The target was a type II toxin-antitoxin system RelE/ParE family toxin from Sphingomonas: MAEVVWVGAATDQLVAIAAYIRQFNPKAADETAAKLRSLANSLSTLPRRGRPATADTRELTSVRPYIIRYRVSADGELVIILSVRHSRRRAS

The starting binder was a nanobody, numbered here sequentially along its chain: QVQLQESGGGLVQAGGSLRLSCVASGRGASTEKIVWFRQAPGKERKFVAAIGRTSTLYAESVKGRFTISRDNAKNTVHLQMNSLKPEDTAVYYCHSADNSTFENYWGKGTQVTVSS

Modelled complex:
Amino acid sequence: MAEVVWVGAATDQLVAIAAYIRQFNPKAADETAAKLRSLANSLSTLPRRGRPATADTRELTSVRPYIIRYRVSADGELVIILSVRHSRRRAS
Amino acid sequence: QVQLQESGGGLVQAGGSLRLSCVASGRGASTEKIVWFRQAPGKERKFVAAIGRTSTLYAESVKGRFTISRDNAKNTVHLQMNSLKPEDTAVYYCHSADNSTFENYWGKGTQVTVSS
């Protein structure tokens, strides 16, 4: 199984997403954060299943409207979660 | 808690080499999962390389020129940078994240300047 590592930018973005949702619905904030965390961490298996994106990255899009961007090592044993963003925001 | 300290930066001519070190110290410090980032003036912090338990990963722009390695006995990660280019000029940061606690740690950075 691949090792999944979150970088600080991705963690900060997840926290920011949850904080925004919490202003309207605290339960939905917790549920969305949990879904995004679980989705990214599920990359421990079949890590190349995300759609290809720019600069040799991949994306998971199944927890709408959020996009998780990540990289996978050549041997498939290391996954780096790079960002979690809303689909209407520019990728960075 | 956990503290990361980079060293080994400096001024070097294009084509040269530098070796960066990232030392982890403090309670719970670990180098099992270290990511190097770099930030050029006026730019966002960009991924460079990562080392996990058994694997490494490199940005395409540094693949074949940079090598990341770990010395567990010294709780240190190294980034060997060969064939340096002016485009590699940046402040280099090491970063540690704990997946179980989501705690994030950053070093203060070390400047690398590559002149032509």

All structures and binding effects described here were inferred by computation, and none was measured.

The first round put p.Gly52Arg into CDR2 of the starting nanobody, the initial template, and the edit was predicted to be severely damaging. Gly52 had only grazed the target's Glu3 and Leu78, and with arginine the complex could not be modelled reliably. A positive charge near Glu3 looked attractive on paper, but there was probably no room for the side chain carrying it.

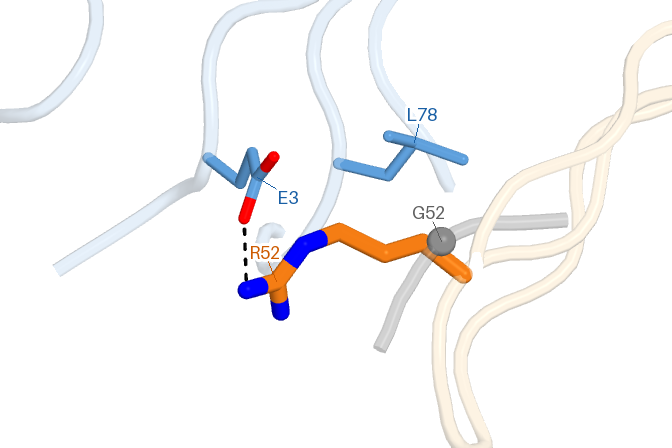
The site of p.Gly52Arg, with the old residue in gray, the new one in orange and the target's Glu3 and Leu78 in blue. Here and below, any dashes link polar atoms that lie close in one sampled model; the discussion ignores those that don't recur across predictions.

In CDR1, p.Val35Trp was expected to hurt badly. The valine had made glancing contact with the target's Val7, whereas the tryptophan variant found no convincing binding mode. Light contact need not mean an empty pocket, and the indole was likely too big for the gap.

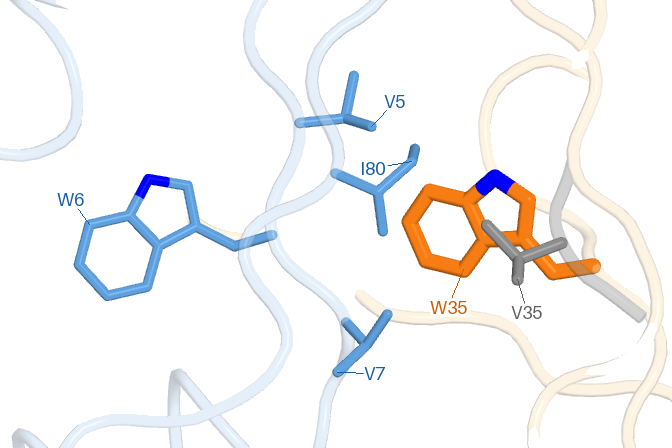
The p.Val35Trp edit beside the target's Val5, Trp6, Val7 and Ile80.

With p.Leu57Phe, in CDR2, the nanobody was predicted to bind far more weakly. Leu57 had rested against the target's Arg71, Val72 and Ser73, where a strand runs into a loop. Phenylalanine kept the hydrophobic character yet gave no dependable complex, suggesting that a rigid ring suited this surface poorly.

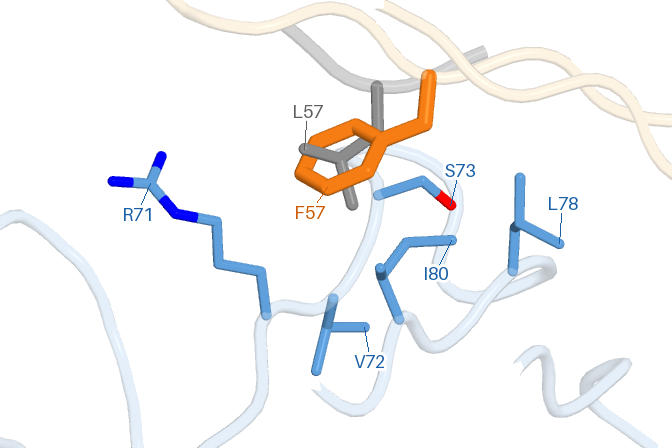
The p.Leu57Phe edit with the target's Arg71, Val72 and Ser73.

Round four, p.Leu57Tyr, was expected to hurt. Tyrosine kept the leucine's contacts and reached the target's Ile80, while the binder's Lys33 gained a hydrogen bond to the backbone of target Val4. However, the binder's Phe47 and Ala50 came away from target Arg71 and Ile80, respectively, and its Asn99 lost a hydrogen bond to the backbone of target Trp6. The ring seemed to fit at its neighbours' expense.

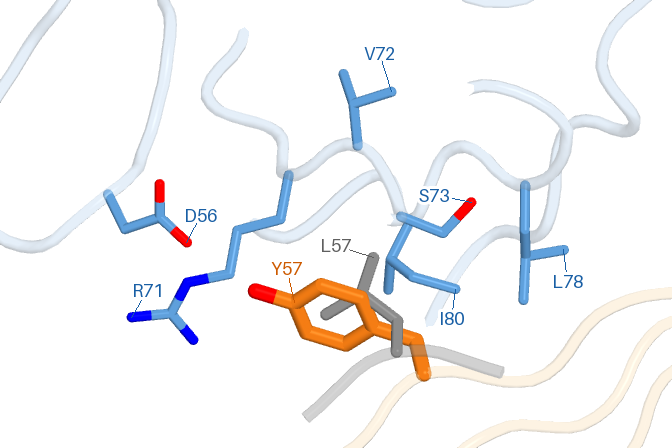
The p.Leu57Tyr edit among the target's Arg71, Val72, Ser73 and Ile80.

Nearby in CDR2, p.Ser55His was predicted to be damaging. The serine had hydrogen-bonded to Asp75 and leaned on Glu77, both in an acidic loop of the target. Histidine retained the Glu77 contact but gave up the hydrogen bond, a plausible source of the penalty.

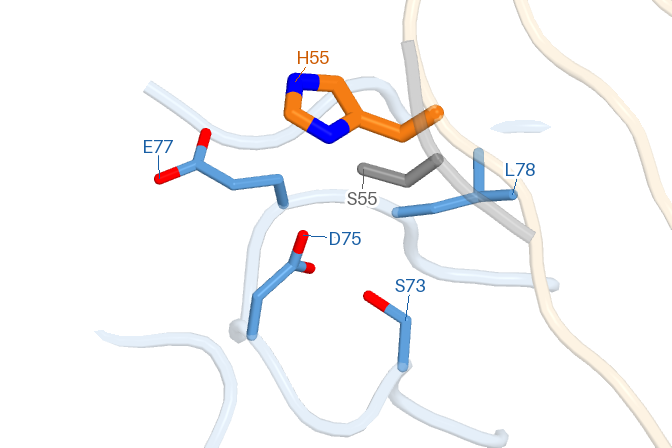
The p.Ser55His edit near the target's Asp75 and Glu77.

In CDR3, p.Phe102Leu was predicted to be tolerated, with essentially no change. Phe102 had lain against the target's helical residues Thr11 and Arg37, and leucine touched only Thr11. The ring's contact with Arg37 thus appeared dispensable, but without a gain the starting sequence remained the template.

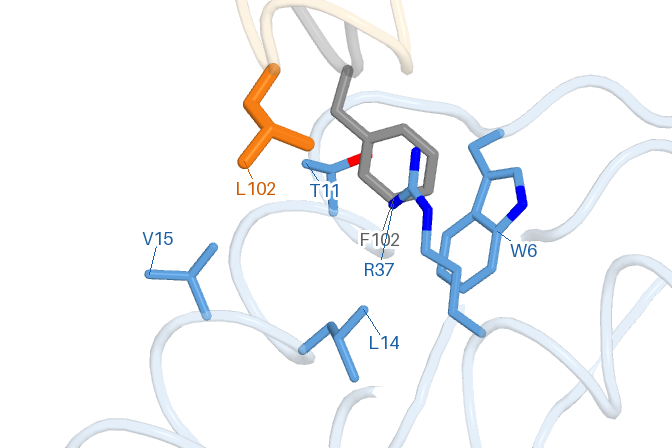
The p.Phe102Leu edit with the target's Thr11, Val15 and Arg37.

Round seven brought p.Leu57Trp, which was expected to hurt greatly. In place of leucine's fit along target Arg71, Val72 and Ser73, there was no trustworthy arrangement of the two proteins. Phenylalanine, tyrosine and tryptophan had now all fared worse here, which pointed to a limit on bulk.

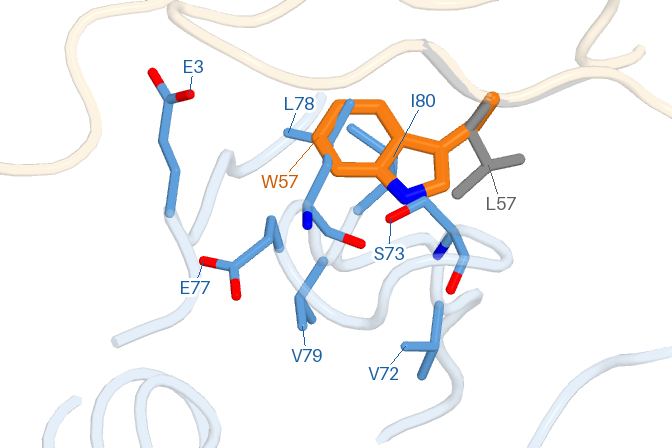
The p.Leu57Trp variant laid onto the template's pose, with the target's Val72, Ser73 and Leu78.

The CDR3 edit p.Asn99Phe was predicted to be advantageous, and it entered the template. Asparagine had touched the target's Trp6 and hydrogen-bonded to the backbone of Val4 and Trp6. Phenylalanine gave up those bonds and nestled among target Trp6, Thr11, Leu14 and Arg37, while the binder's Phe102 relinquished Arg37. Burying a ring in this largely nonpolar patch between strand and helices was presumably worth more than the polar bonds it replaced.

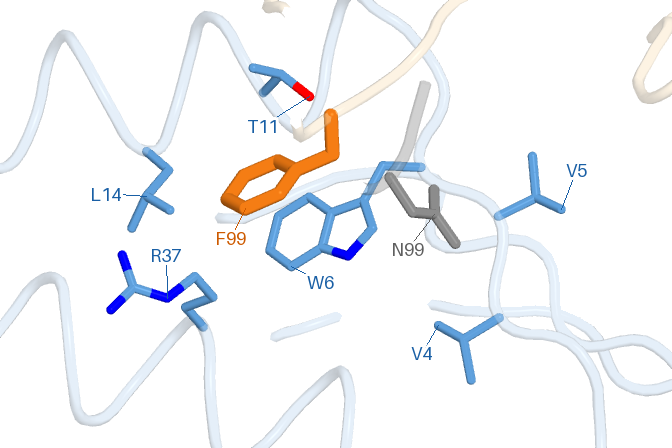
The p.Asn99Phe edit among the target's Trp6, Thr11, Leu14 and Arg37.

On this new template, the p.Asn104Thr variant was predicted to bind much more weakly. Asn104, in CDR3, had sat against the target's Gly8 and hydrogen-bonded to Asp12 on the same helix. Threonine kept only the Gly8 contact, probably because its hydroxyl could not reach as far as the amide. A salt bridge gained between binder Lys33 and target Glu3 did not compensate.

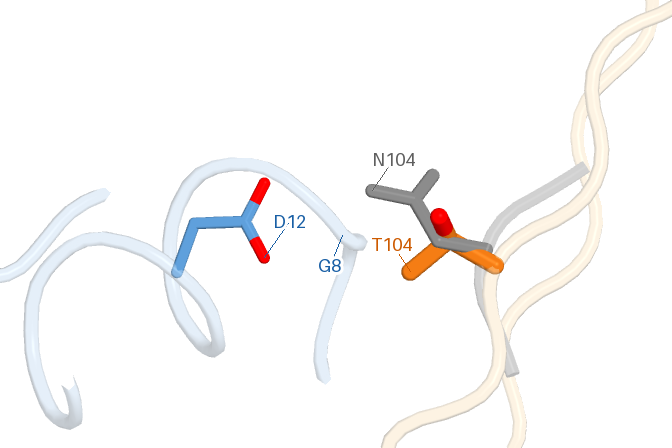
The p.Asn104Thr edit beside the target's Gly8 and Asp12.

Round ten, p.Ala50Val in CDR2, was predicted to be highly damaging. Both alanine and valine met the target's Ile80, and the only other difference was an added contact between binder Lys33 and target Glu3. The contacts did not explain so large a loss.

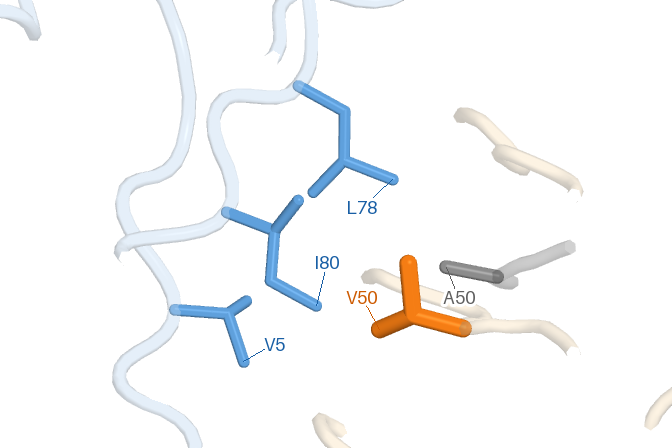
The p.Ala50Val edit with the target's Val5, Leu78 and Ile80.

At the base of CDR3, p.His95Gly was expected to hurt severely. Histidine had both pressed against the target's Val7 and hydrogen-bonded to the backbone of Gly8, at the start of a helix. Glycine had no side chain for either job, and no reliable complex emerged, consistent with His95 acting as an anchor.

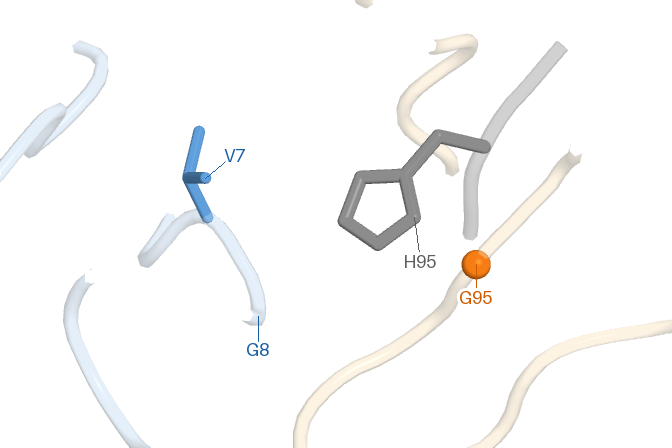
The p.His95Gly edit next to the target's Val7 and Gly8.

Carrying p.Phe99Ser, the nanobody was predicted to bind more weakly than the template. Serine still touched target Trp6 and hydrogen-bonded through its own backbone to Arg37, but lost Thr11 and Leu14. The binder's Phe102 returned to target Arg37 and its Lys33 met target Glu3, without making up the difference. This supported the idea that position 99 benefited from broad nonpolar coverage.

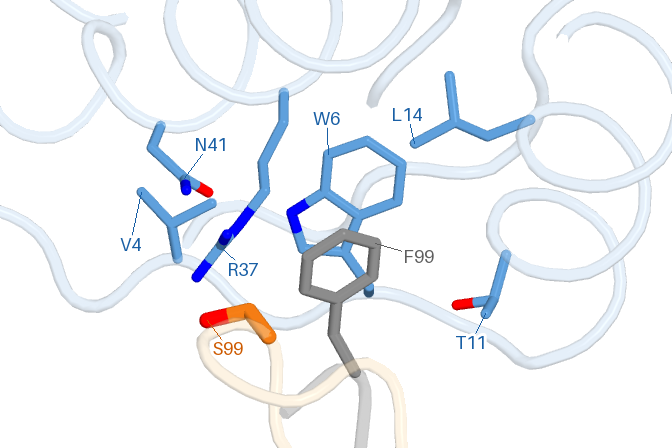
The p.Phe99Ser edit with the target's Trp6, Thr11, Leu14 and Arg37.

Back in CDR2, p.Gly52Tyr was predicted to be very damaging. Where glycine had just brushed target Glu3 and Leu78, tyrosine left the nanobody without a credible placement. A neutral ring had fared like arginine, so size seemed a likelier cause than charge.

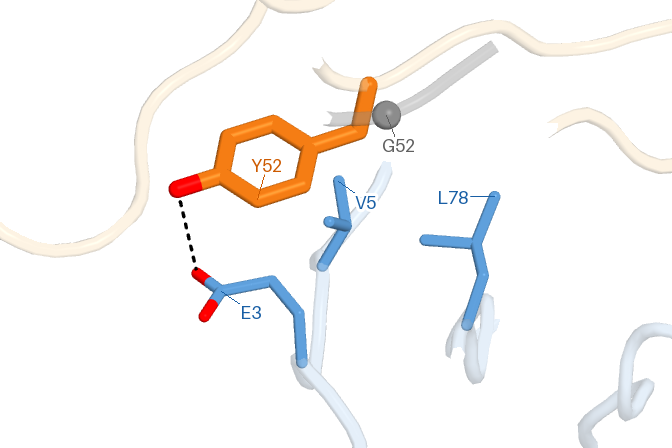
The p.Gly52Tyr edit near the target's Glu3, Val5 and Leu78.

Round fourteen, p.Gly52Ile, was expected to hurt a great deal as well. Isoleucine might have complemented target Leu78, but again the complex could not be placed with confidence. Charged, aromatic and aliphatic replacements had all failed, implying that this spot needed glycine's small size or its backbone freedom.

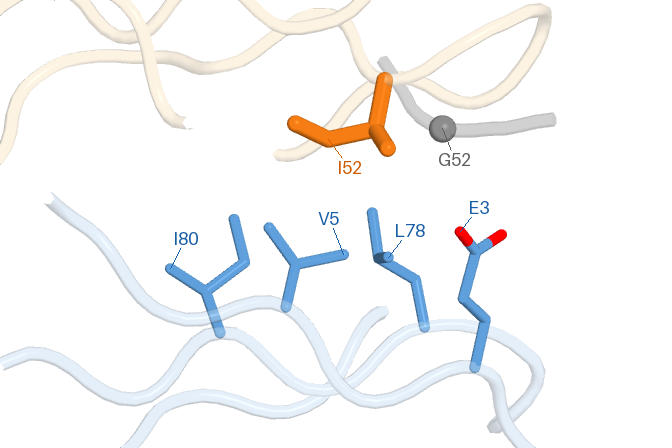
The p.Gly52Ile edit with the target's Glu3, Val5, Leu78 and Ile80.

The CDR1 variant p.Lys33Asn was predicted to bind far more weakly. In this template Lys33 lay against the target's Val5, and so did asparagine, leaving the result unexplained by direct contacts. Removing a positive charge near target Glu3, with which the lysine had paired in some models, may have mattered.

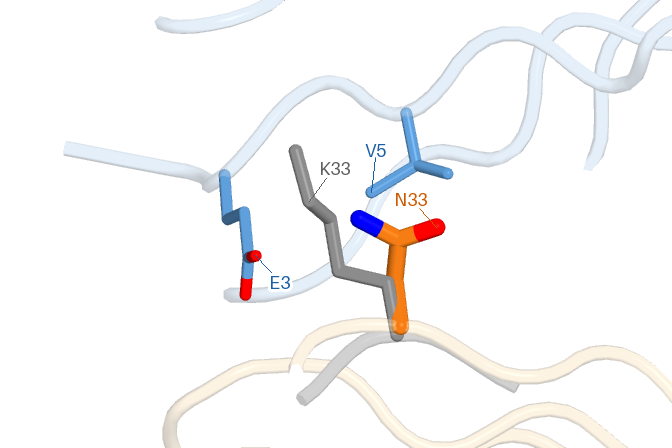
The p.Lys33Asn edit beside the target's Glu3 and Val5.

Round sixteen brought p.Leu57Asp, which was expected to help and was carried forward alongside Phe99. Aspartate dropped leucine's contact with target Val72, stayed against Ser73 and formed a salt bridge with Arg71. The backbone of the binder's Tyr58 also gained a hydrogen bond to that arginine. A compact carboxylate apparently made use of a charge that leucine and the aromatics could not neutralize.

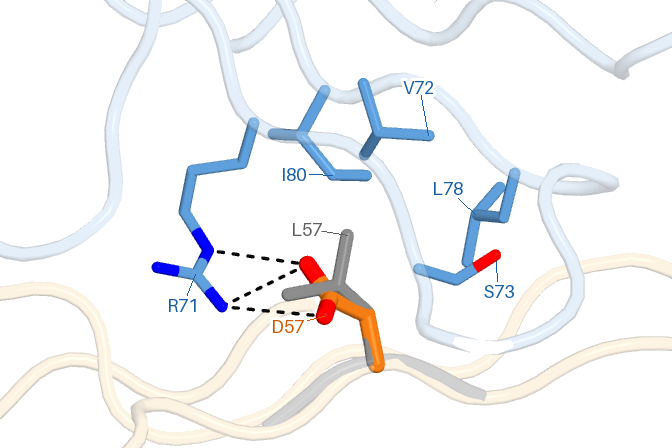
The p.Leu57Asp edit with the target's Arg71, Val72 and Ser73.

Made on the updated template, p.Asp57Trp was predicted to be severely damaging. It removed the carboxylate that had paired with target Arg71 beside Ser73, and no convincing complex remained. Lost charge pairing probably compounded the trouble with bulk seen earlier at this position.

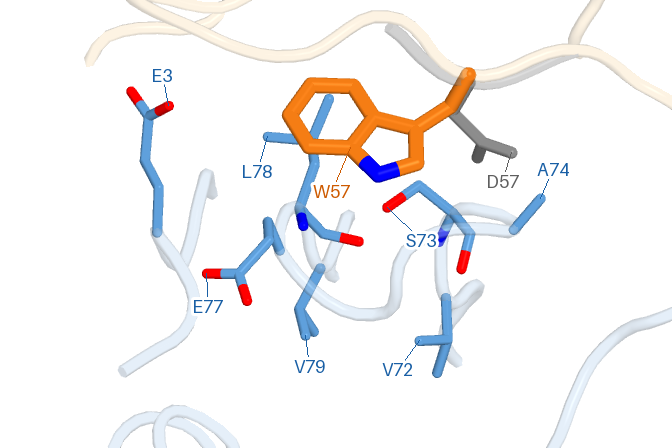
The p.Asp57Trp variant laid onto the template's pose, with the target's Val72, Ser73 and Leu78.

Next, p.Ser55Thr was expected to hurt badly. Threonine preserved both the hydrogen bond to target Asp75 and the contact with Glu77, and additionally touched Leu78, so no lost interaction accounted for the result. The extra methyl may have crowded the site. Taken with histidine, it suggested that serine's small size mattered as well as its hydroxyl.

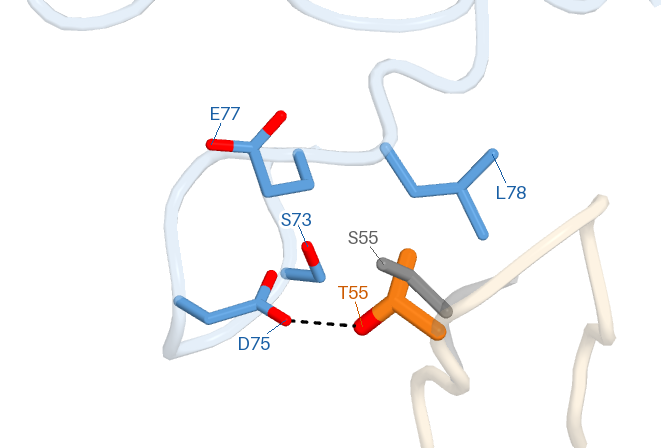
The p.Ser55Thr edit near the target's Asp75, Glu77 and Leu78.

With p.Ala97Ser, in CDR3, the nanobody was predicted to bind more tightly, and the edit was kept. Alanine had rested on the target's Val7, whereas serine hydrogen-bonded to the backbone of Trp6. The hydroxyl plausibly satisfied a stretch of target backbone that had lost a partner when the binder's Asn99 became phenylalanine.

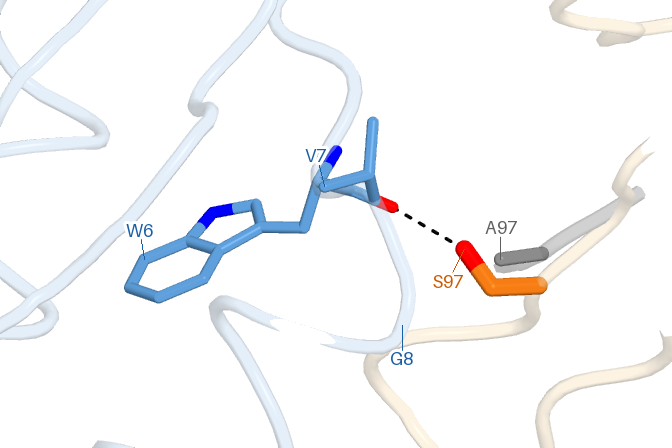
The p.Ala97Ser edit beside the target's Trp6, Val7 and Gly8.

The best design overall was p.Leu57Asp/p.Ala97Ser/p.Asn99Phe, predicted to bind far more tightly than the starting nanobody through a confidently modelled interface: QVQLQESGGGLVQAGGSLRLSCVASGRGASTEKIVWFRQAPGKERKFVAAIGRTSTDYAESVKGRFTISRDNAKNTVHLQMNSLKPEDTAVYYCHSSDFSTFENYWGKGTQVTVSS

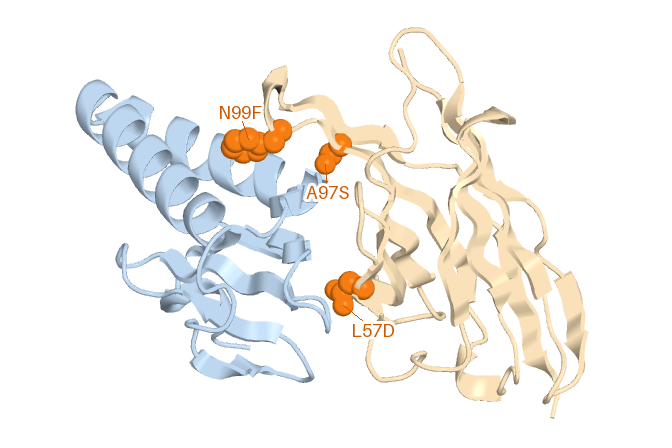
The final complex, with the target in pale blue, the binder in pale orange and the side chains changed from the start as orange spheres.

Taken together, the predictions favored a CDR3 that combined nonpolar coverage with well-placed hydrogen bonds. That meant an aromatic ring at binder position 99 against target Trp6, Thr11, Leu14 and Arg37, and a small hydroxyl at 97 for the Trp6 backbone. It also meant keeping histidine at 95 for target Val7 and Gly8, and asparagine at 104 for target Asp12. Position 102 accepted leucine as well as phenylalanine, though this was tested only before Phe99 arrived.

In CDR2, the predictions favored a short acidic side chain at 57 facing target Arg71, serine at 55 for target Asp75, glycine at 52, and alanine at 50 against target Ile80. In CDR1 they favored retaining Lys33 and Val35. The binder's framework residues Phe37, on target Val7, and Phe47, on target Arg71 and Ile80, added nonpolar contact but were never varied. The models argued against trimming the polar side chains at 95 and 104, placing aromatics at 57, or adding bulk at 35, 50, 52 and 55, where even a conservative enlargement could be costly.